Substitutions in a minibinder against a Maritimibacter cation transport ATPase

A site that mixes nonpolar side chains with charges and exposed backbone poses a chemical problem: a binder must cover the oily surface while compensating the polar groups it removes from water. Here that site spanned strands, helices and loops of a cation transport ATPase from Maritimibacter, and the binder was a helical protein of 63 residues. All structures and outcomes were computed, and none was measured in a laboratory.

Target sequence: MTMRAKSGLVAALFLLAGCGGQTAGPGAGTPVFGGQVVIAAPRGYCLDPTQRREGPSGAFLLFGTCPGIEGAGPNPVAPAVLTAAVAPGAGDLGPNQMAALADILRGPEGKATLSRSGSSDRVSVASFEQTDDLLVIRARDGDTIDLSEDYWRAVFPQSGALVTLTVSGTAATPLDPATGKSLLLAFTKAVRRASPKSRPAPPSETDTSTGDKGLRSLLNRLL

Starting binder: MLLEIVKELLGDDANEQTIEVAKKAEEVKIRYTKDPEDRELLFTLIFAIIVDQRNLRLYFENR

Each round altered the reference, meaning the best design up to that point, and was judged against it.

1. The binder received p.Asp52Tyr + p.Tyr59Ser in helix 3, where contacts were unknown because the starting design could not be placed reliably. The variant was predicted to bind worse and was dropped. Its placement was also uncertain, leaving the decline unexplained.

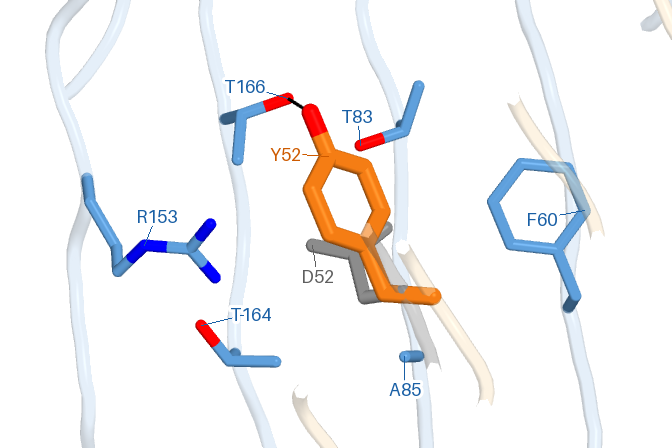
The p.Asp52Tyr site, with the old side chain gray, the new one orange, and target residues including Phe60, Thr83 and Arg153 blue. Only one of the repeated predictions is pictured each time, with dashes for its possible hydrogen bonds; a bond that most other predictions lack is treated as absent in the text.

2. The pair p.Leu9Phe + p.Phe60Glu changed helices 1 and 3, again without known prior contacts. It was modelled as a large improvement and became the reference. Binder Phe9 lay against target Arg53, Glu54, Gly58 and Ala59, while binder Glu60 hydrogen-bonded to the backbone of target Ile145, Asp146 and Leu147. A flat ring on the strands and a carboxylate accepting bonds from loop amides plausibly supplied two anchors, although their contributions were not separated.

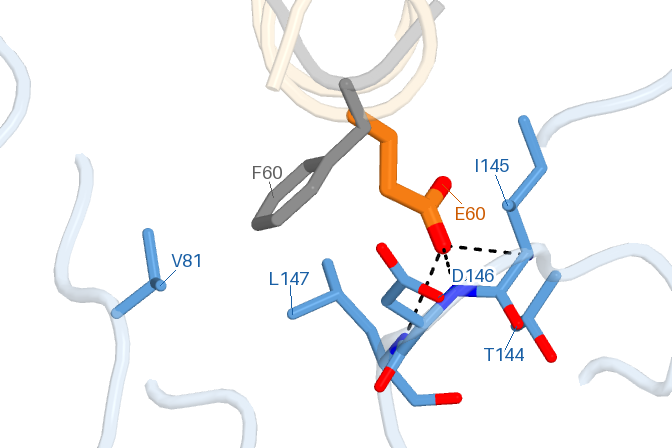
The p.Phe60Glu site with target Thr144, Ile145, Asp146 and Leu147.

3. In p.Val21Gln + p.Gln53Thr, the helix 2 valine had touched target Gly118, and the helix 3 glutamine had hydrogen-bonded to target Tyr151 and the Leu114 backbone. The pair was expected to leave affinity intact, and the reference stayed. Binder Gln21 still met target Gly118, and binder Thr53 rested on target Arg116, perhaps offsetting the lost bonds.

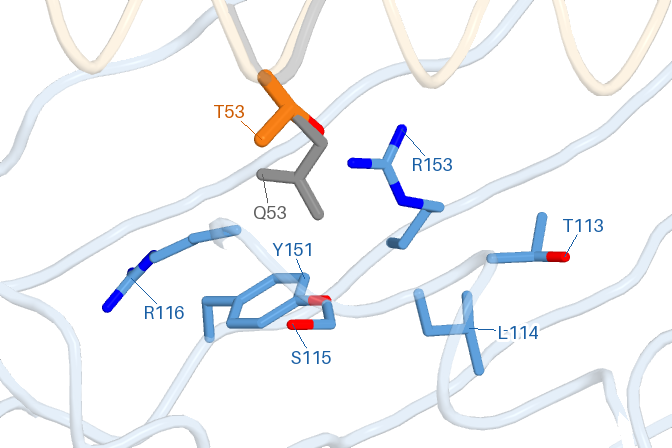
The p.Gln53Thr site with target Leu114, Arg116 and Tyr151.

4. The set p.Phe9Tyr + p.Phe47Leu + p.Tyr59Pro replaced rings that had contacted, respectively, the target's Arg53 patch, its Ser57 and Gly58, and its Gln51, Leu62 and Val81. The variant was predicted to bind far worse and was discarded. No dependable placement remained. Proline may have disrupted helix 3, but any of the three substitutions could have contributed.

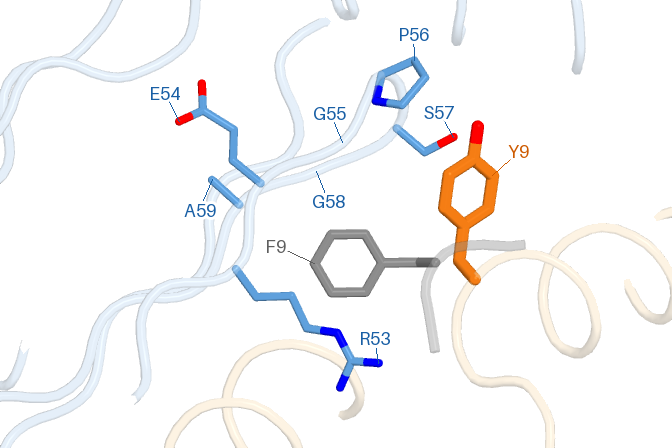
The p.Phe9Tyr site, overlaid on the earlier pose, with target Arg53 through Ala59.

5. Before p.Leu10Gln + p.Asp13Met, the helix 1 leucine's backbone and the loop aspartate's charge had both engaged target Arg53. The pair was a large computed setback and was rejected. The binder shifted: its Gln10 met target Arg116 and Ser117, its Met13 found no lasting partner, and its Phe9 lost strand contacts. The salt bridge may have helped hold helix 1 in position.

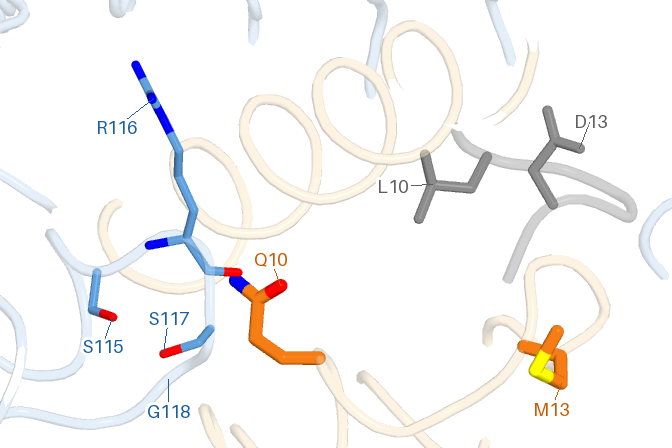
The p.Leu10Gln + p.Asp13Met sites, with the old binder overlaid on the new pose, and target Ser115 through Gly118.

6. Helix 3 received p.Ile49Val + p.Asp52Glu + p.Glu61Asp. The isoleucine had touched target Leu105, Thr113 and Arg153, the aspartate had bonded to target Thr83 and Arg153, and the glutamate had met target Ile145. The set was expected to lower affinity and was not kept. Binder Val49 lost target Leu105, and binder Asp61 only grazed target Ile145. Binder Glu52 kept both polar partners and added target Phe60 and Thr166, but its extra length possibly disturbed contacts elsewhere.

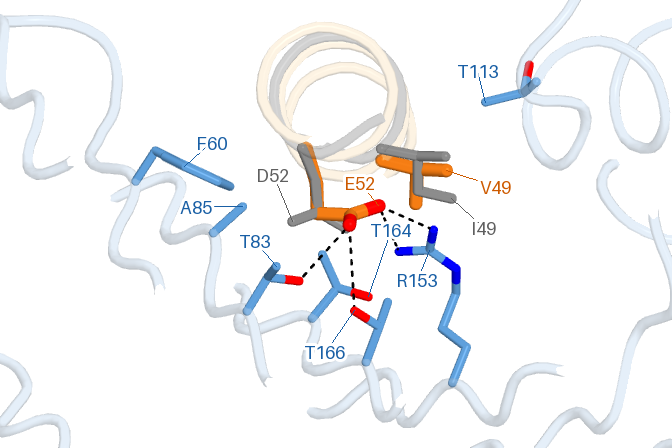
The p.Ile49Val + p.Asp52Glu sites with target Thr83, Thr113 and Arg153.

7. In p.Gln17Lys + p.Glu40Lys, the helix 2 glutamine had contacted target Ser117, and the helix 3 glutamate had paired with target Arg216. The variant was predicted to bind far worse and was set aside. Binder Lys17 formed a salt bridge with target Asp143, whereas binder Lys40 had no stable partner. Repulsion from the arginine was a possible cause, though it was not tested alone.

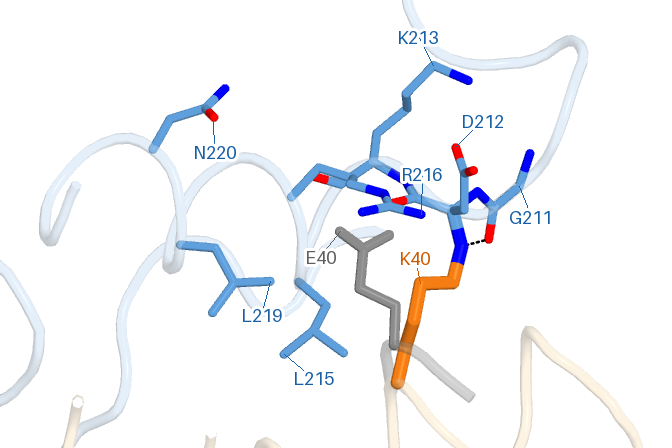
The p.Glu40Lys site with target Lys213, Leu215 and Arg216.

8. The pair p.Ile49Trp + p.Asp52Gln enlarged two helix 3 residues that had met target Arg153. It was modelled as a major setback and dropped. Binder Trp49 touched target Leu105, Leu114 and Arg153, and binder Gln52 replaced the salt bridge with hydrogen bonding. Binder Leu56 lost target Thr83, suggesting that the added bulk prevented close seating.

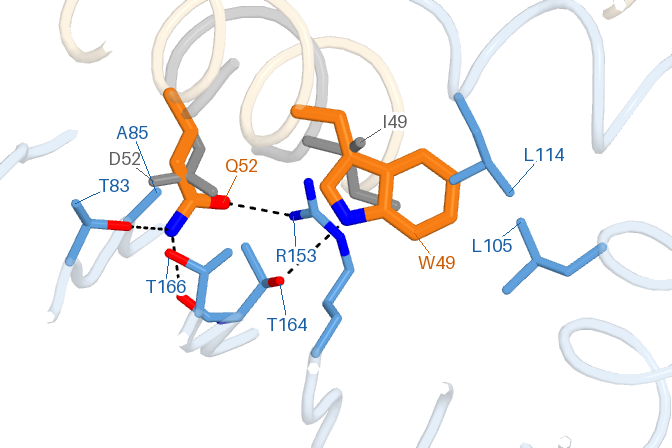
The p.Ile49Trp + p.Asp52Gln sites with target Thr83, Leu105, Leu114 and Arg153.

9. The pair p.Phe47Tyr + p.Glu60Ala altered the ring on target Ser57 and Gly58 and the carboxylate on the target's Ile145 loop. It was expected to lower affinity sharply and was rejected. Binder Tyr47 hydrogen-bonded to target Ser57, but binder Ala60 merely touched target Ile145. A methyl group cannot accept hydrogen bonds, so release of the loop probably contributed.

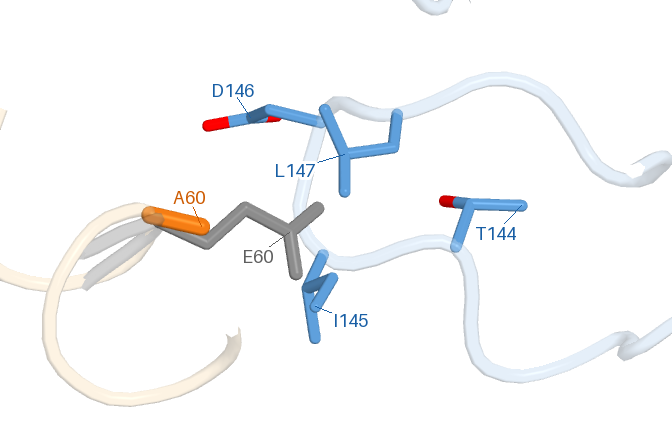
The p.Glu60Ala site with target Thr144 through Leu147.

10. In p.Ile46Ser + p.Ala48Leu, both on helix 3, the isoleucine had only brushed target Thr113, and the alanine had scarcely reached target Ala85, Ala87 and Thr164. The variant was predicted to bind better and became the reference. Binder Ser46 remained marginal, while binder Leu48 settled against target Ala85, Val86, Ala87, Leu162 and Thr164. Filling this largely nonpolar space was the likeliest explanation, although the serine could also have mattered.

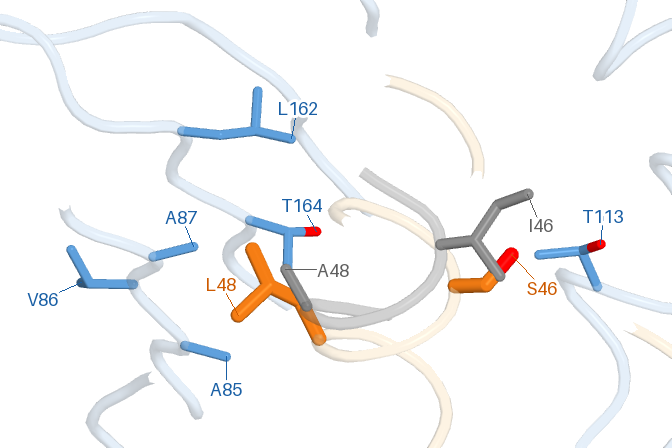
The p.Ile46Ser + p.Ala48Leu sites with target Ala85, Ala87, Thr113 and Leu162.

11. The set p.Phe9Tyr + p.Thr44Phe + p.Leu45Met changed the ring on the target's strands, a helix 3 threonine on target Leu162, and a leucine among target Leu101, Leu105, Val155 and Leu162. It was a large predicted setback and was discarded. Binder Tyr9 bonded to the target's Arg53 backbone but packed less widely. Binder Phe44 met target Gly89 and Ala90, and binder Met45 lost target Leu105 and Leu162. Poorer nonpolar fit may have been the shared cost.

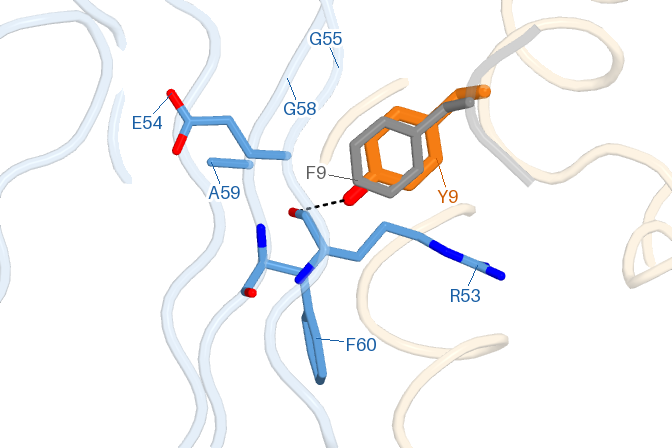
The p.Phe9Tyr site with target Arg53, Gly58 and Phe60.

12. Before p.Gln17Lys + p.Lys29Ile + p.Asp52Thr, the glutamine had skimmed target loops, the helix 2 lysine had hydrogen-bonded to target Thr113, and the aspartate had engaged target Phe60, Thr83 and Arg153. The set was expected to raise affinity and became the reference. Binder Lys17 and Ile29 made only glancing contacts, and binder Thr52 kept just target Phe60. However, binder Val21 gained target Ala112 and Thr113, and binder Val28 gained target Ile104. Closer seating of helix 2, or burying less charge, may have outweighed the lost bonds.

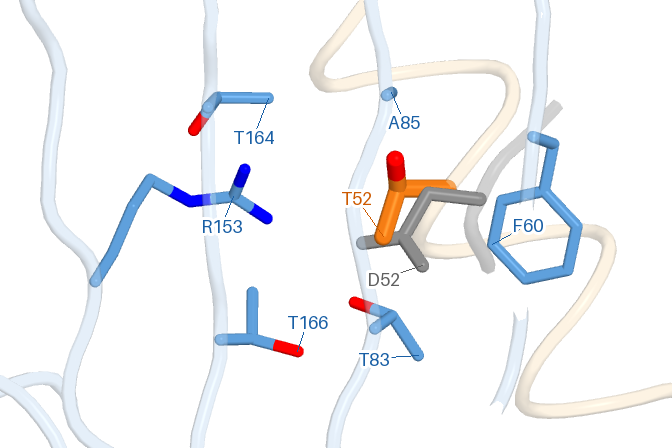
The p.Asp52Thr site with target Phe60, Thr83 and Arg153.

13. The pair p.Glu40Gln + p.Phe43Arg replaced helix 3 residues that had no persistent target contact in this reference. The variant was predicted to bind about equally and was not adopted. Neither new residue engaged the target, which probably explained the tolerance.

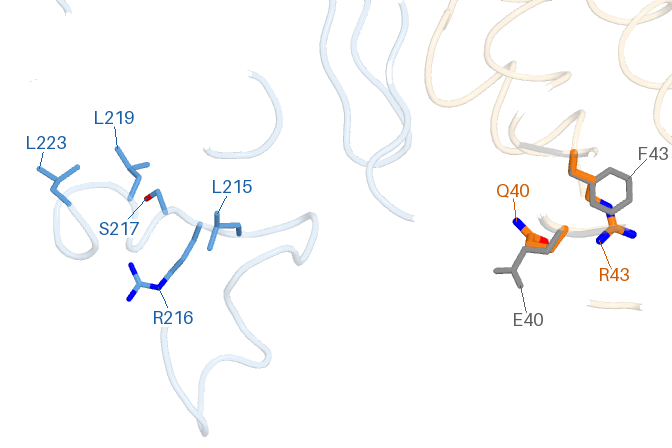
The p.Glu40Gln + p.Phe43Arg sites with target Leu215, Arg216 and Leu219.

14. In p.Arg31Glu + p.Glu40Tyr, the helix 2 arginine had paired with target Glu109, while the glutamate had been unengaged. The pair was modelled as a wash, and the reference stood. The salt bridge disappeared, and binder Tyr40 bonded to the backbone of target Gly89. Either the effects cancelled or neither contact mattered much.

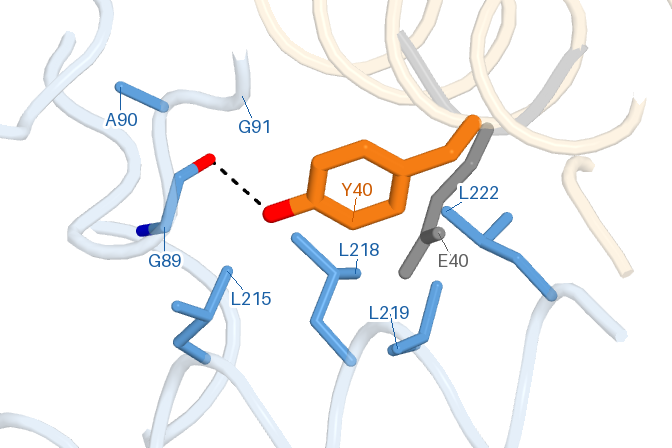
The p.Glu40Tyr site with target Gly89, Ala90 and Gly91.

15. The pair p.Arg31Lys + p.Arg63His changed the partner of target Glu109 and the terminal residue that had grazed target Asp146. It was expected to leave affinity intact and was not carried forward. Binder Lys31 lost the salt bridge, and binder His63 only brushed target Gln51 and Asp146. The bridge again appeared dispensable.

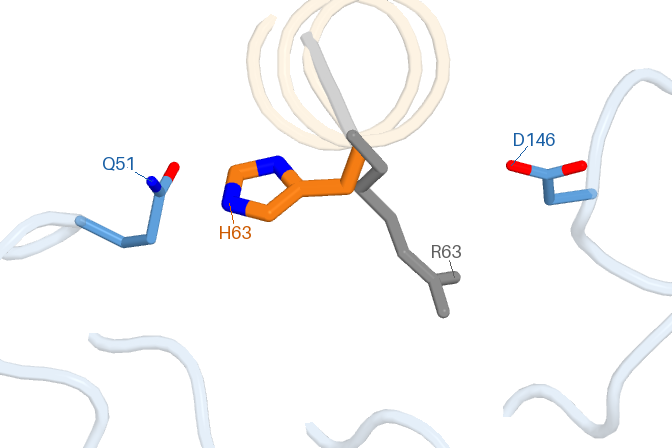
The p.Arg63His site with target Gln51 and Asp146.

16. In p.Ile29Tyr + p.Phe47Ser, the isoleucine had just reached target Ile104, and the phenylalanine had covered target Ser57 and Gly58. The variant was predicted to bind worse and was dropped. Binder Tyr29 lay against target Ile104, but binder Ser47 made no lasting contact, and binder Phe9 lost target Arg53 and Glu54. The two binder phenylalanines may have supported each other.

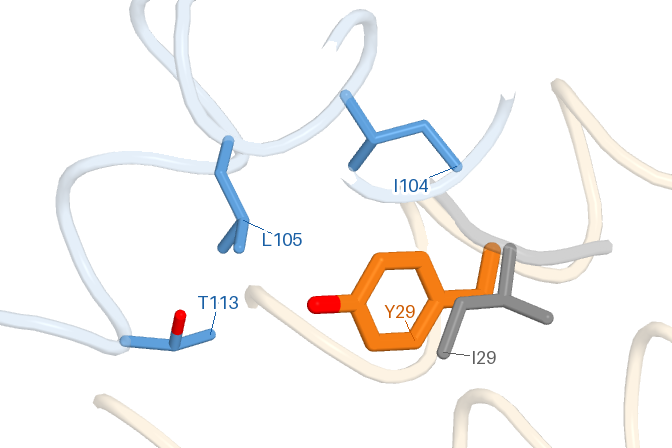
The p.Ile29Tyr site with target Ile104, Leu105 and Thr113.

17. The pair p.Arg31Glu + p.Ile49Val altered the arginine facing target Glu109 and the isoleucine among target Leu101, Thr113, Leu114 and Arg153. It was computed to be a wash, so the reference remained. Binder Glu31 was unengaged, and binder Val49 kept all those neighbours except target Leu101. Valine thus seemed sufficient, hinting that the other substitutions had caused the decline in round 6, albeit on a different reference.

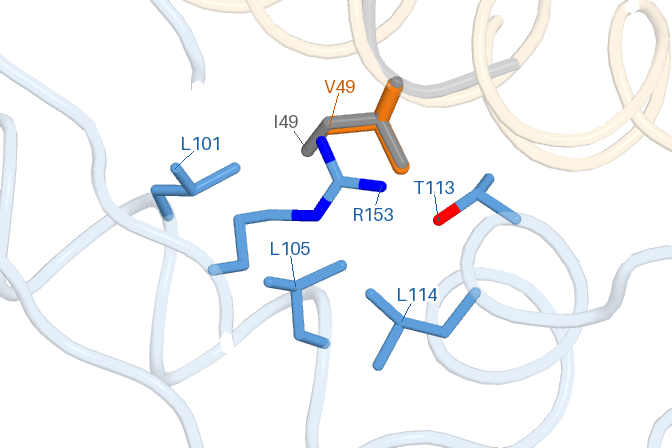
The p.Ile49Val site with target Leu101, Thr113, Leu114 and Arg153.

18. Before p.Val28Leu + p.Arg57Asp + p.Tyr59Met, the valine had touched target Ile104 and Glu109; the helix 3 arginine, target Arg116, Ile145 and the Asp143 backbone; and the tyrosine, target Gln51, Leu62 and Val81. The set was expected to lower affinity and was rejected. The binder moved, its Leu28 keeping only target Glu109, its Met59 only target Leu62, and its Asp57 no firm contact. A short acid near an acidic loop and the missing ring were both plausible causes.

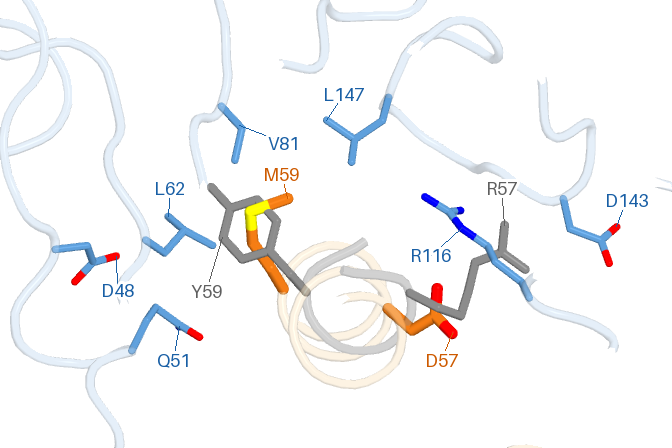
The p.Arg57Asp + p.Tyr59Met sites with target Gln51, Leu62, Arg116 and Asp143.

The best design came from round 12 and was predicted to bind far better than the start. It carried p.Leu9Phe + p.Gln17Lys + p.Lys29Ile + p.Ile46Ser + p.Ala48Leu + p.Asp52Thr + p.Phe60Glu.

Final binder: MLLEIVKEFLGDDANEKTIEVAKKAEEVIIRYTKDPEDRELLFTLSFLIIVTQRNLRLYEENR

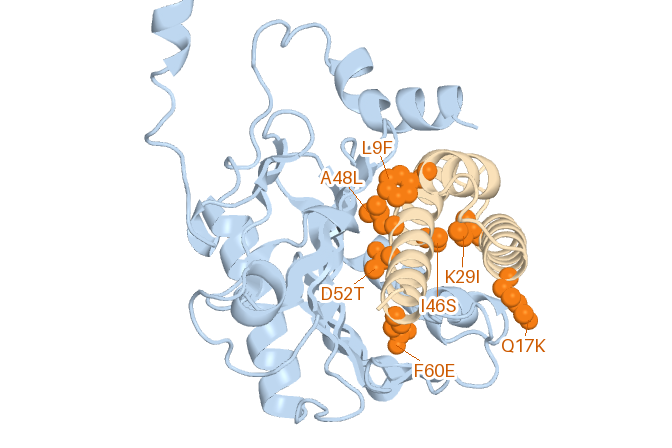
The final complex, with the target pale blue, the binder pale orange and side chains that differ from the start as orange spheres.

Because substitutions came in groups, preferences at single positions remained inferences. The predictions favored phenylalanine at binder position 9, on the target's strands, and glutamate at 60, bonding to the backbone of target Ile145 through Leu147. Helix 3 carried most of the interface, with leucines at binder positions 45 and 48 on nonpolar surface, isoleucine or valine at 49, and a compact residue such as threonine at 52. The best models also retained binder Asp13, Phe47, Arg57 and Tyr59, whereas positions 31, 43 and 63 tolerated change, as did 40 once it lacked a partner. The predictions disfavored variants that placed tyrosine at binder position 9, lysine at 40 or a longer side chain at 52, or that removed the rings at 47 and 59 or the carboxylates at 13 and 60.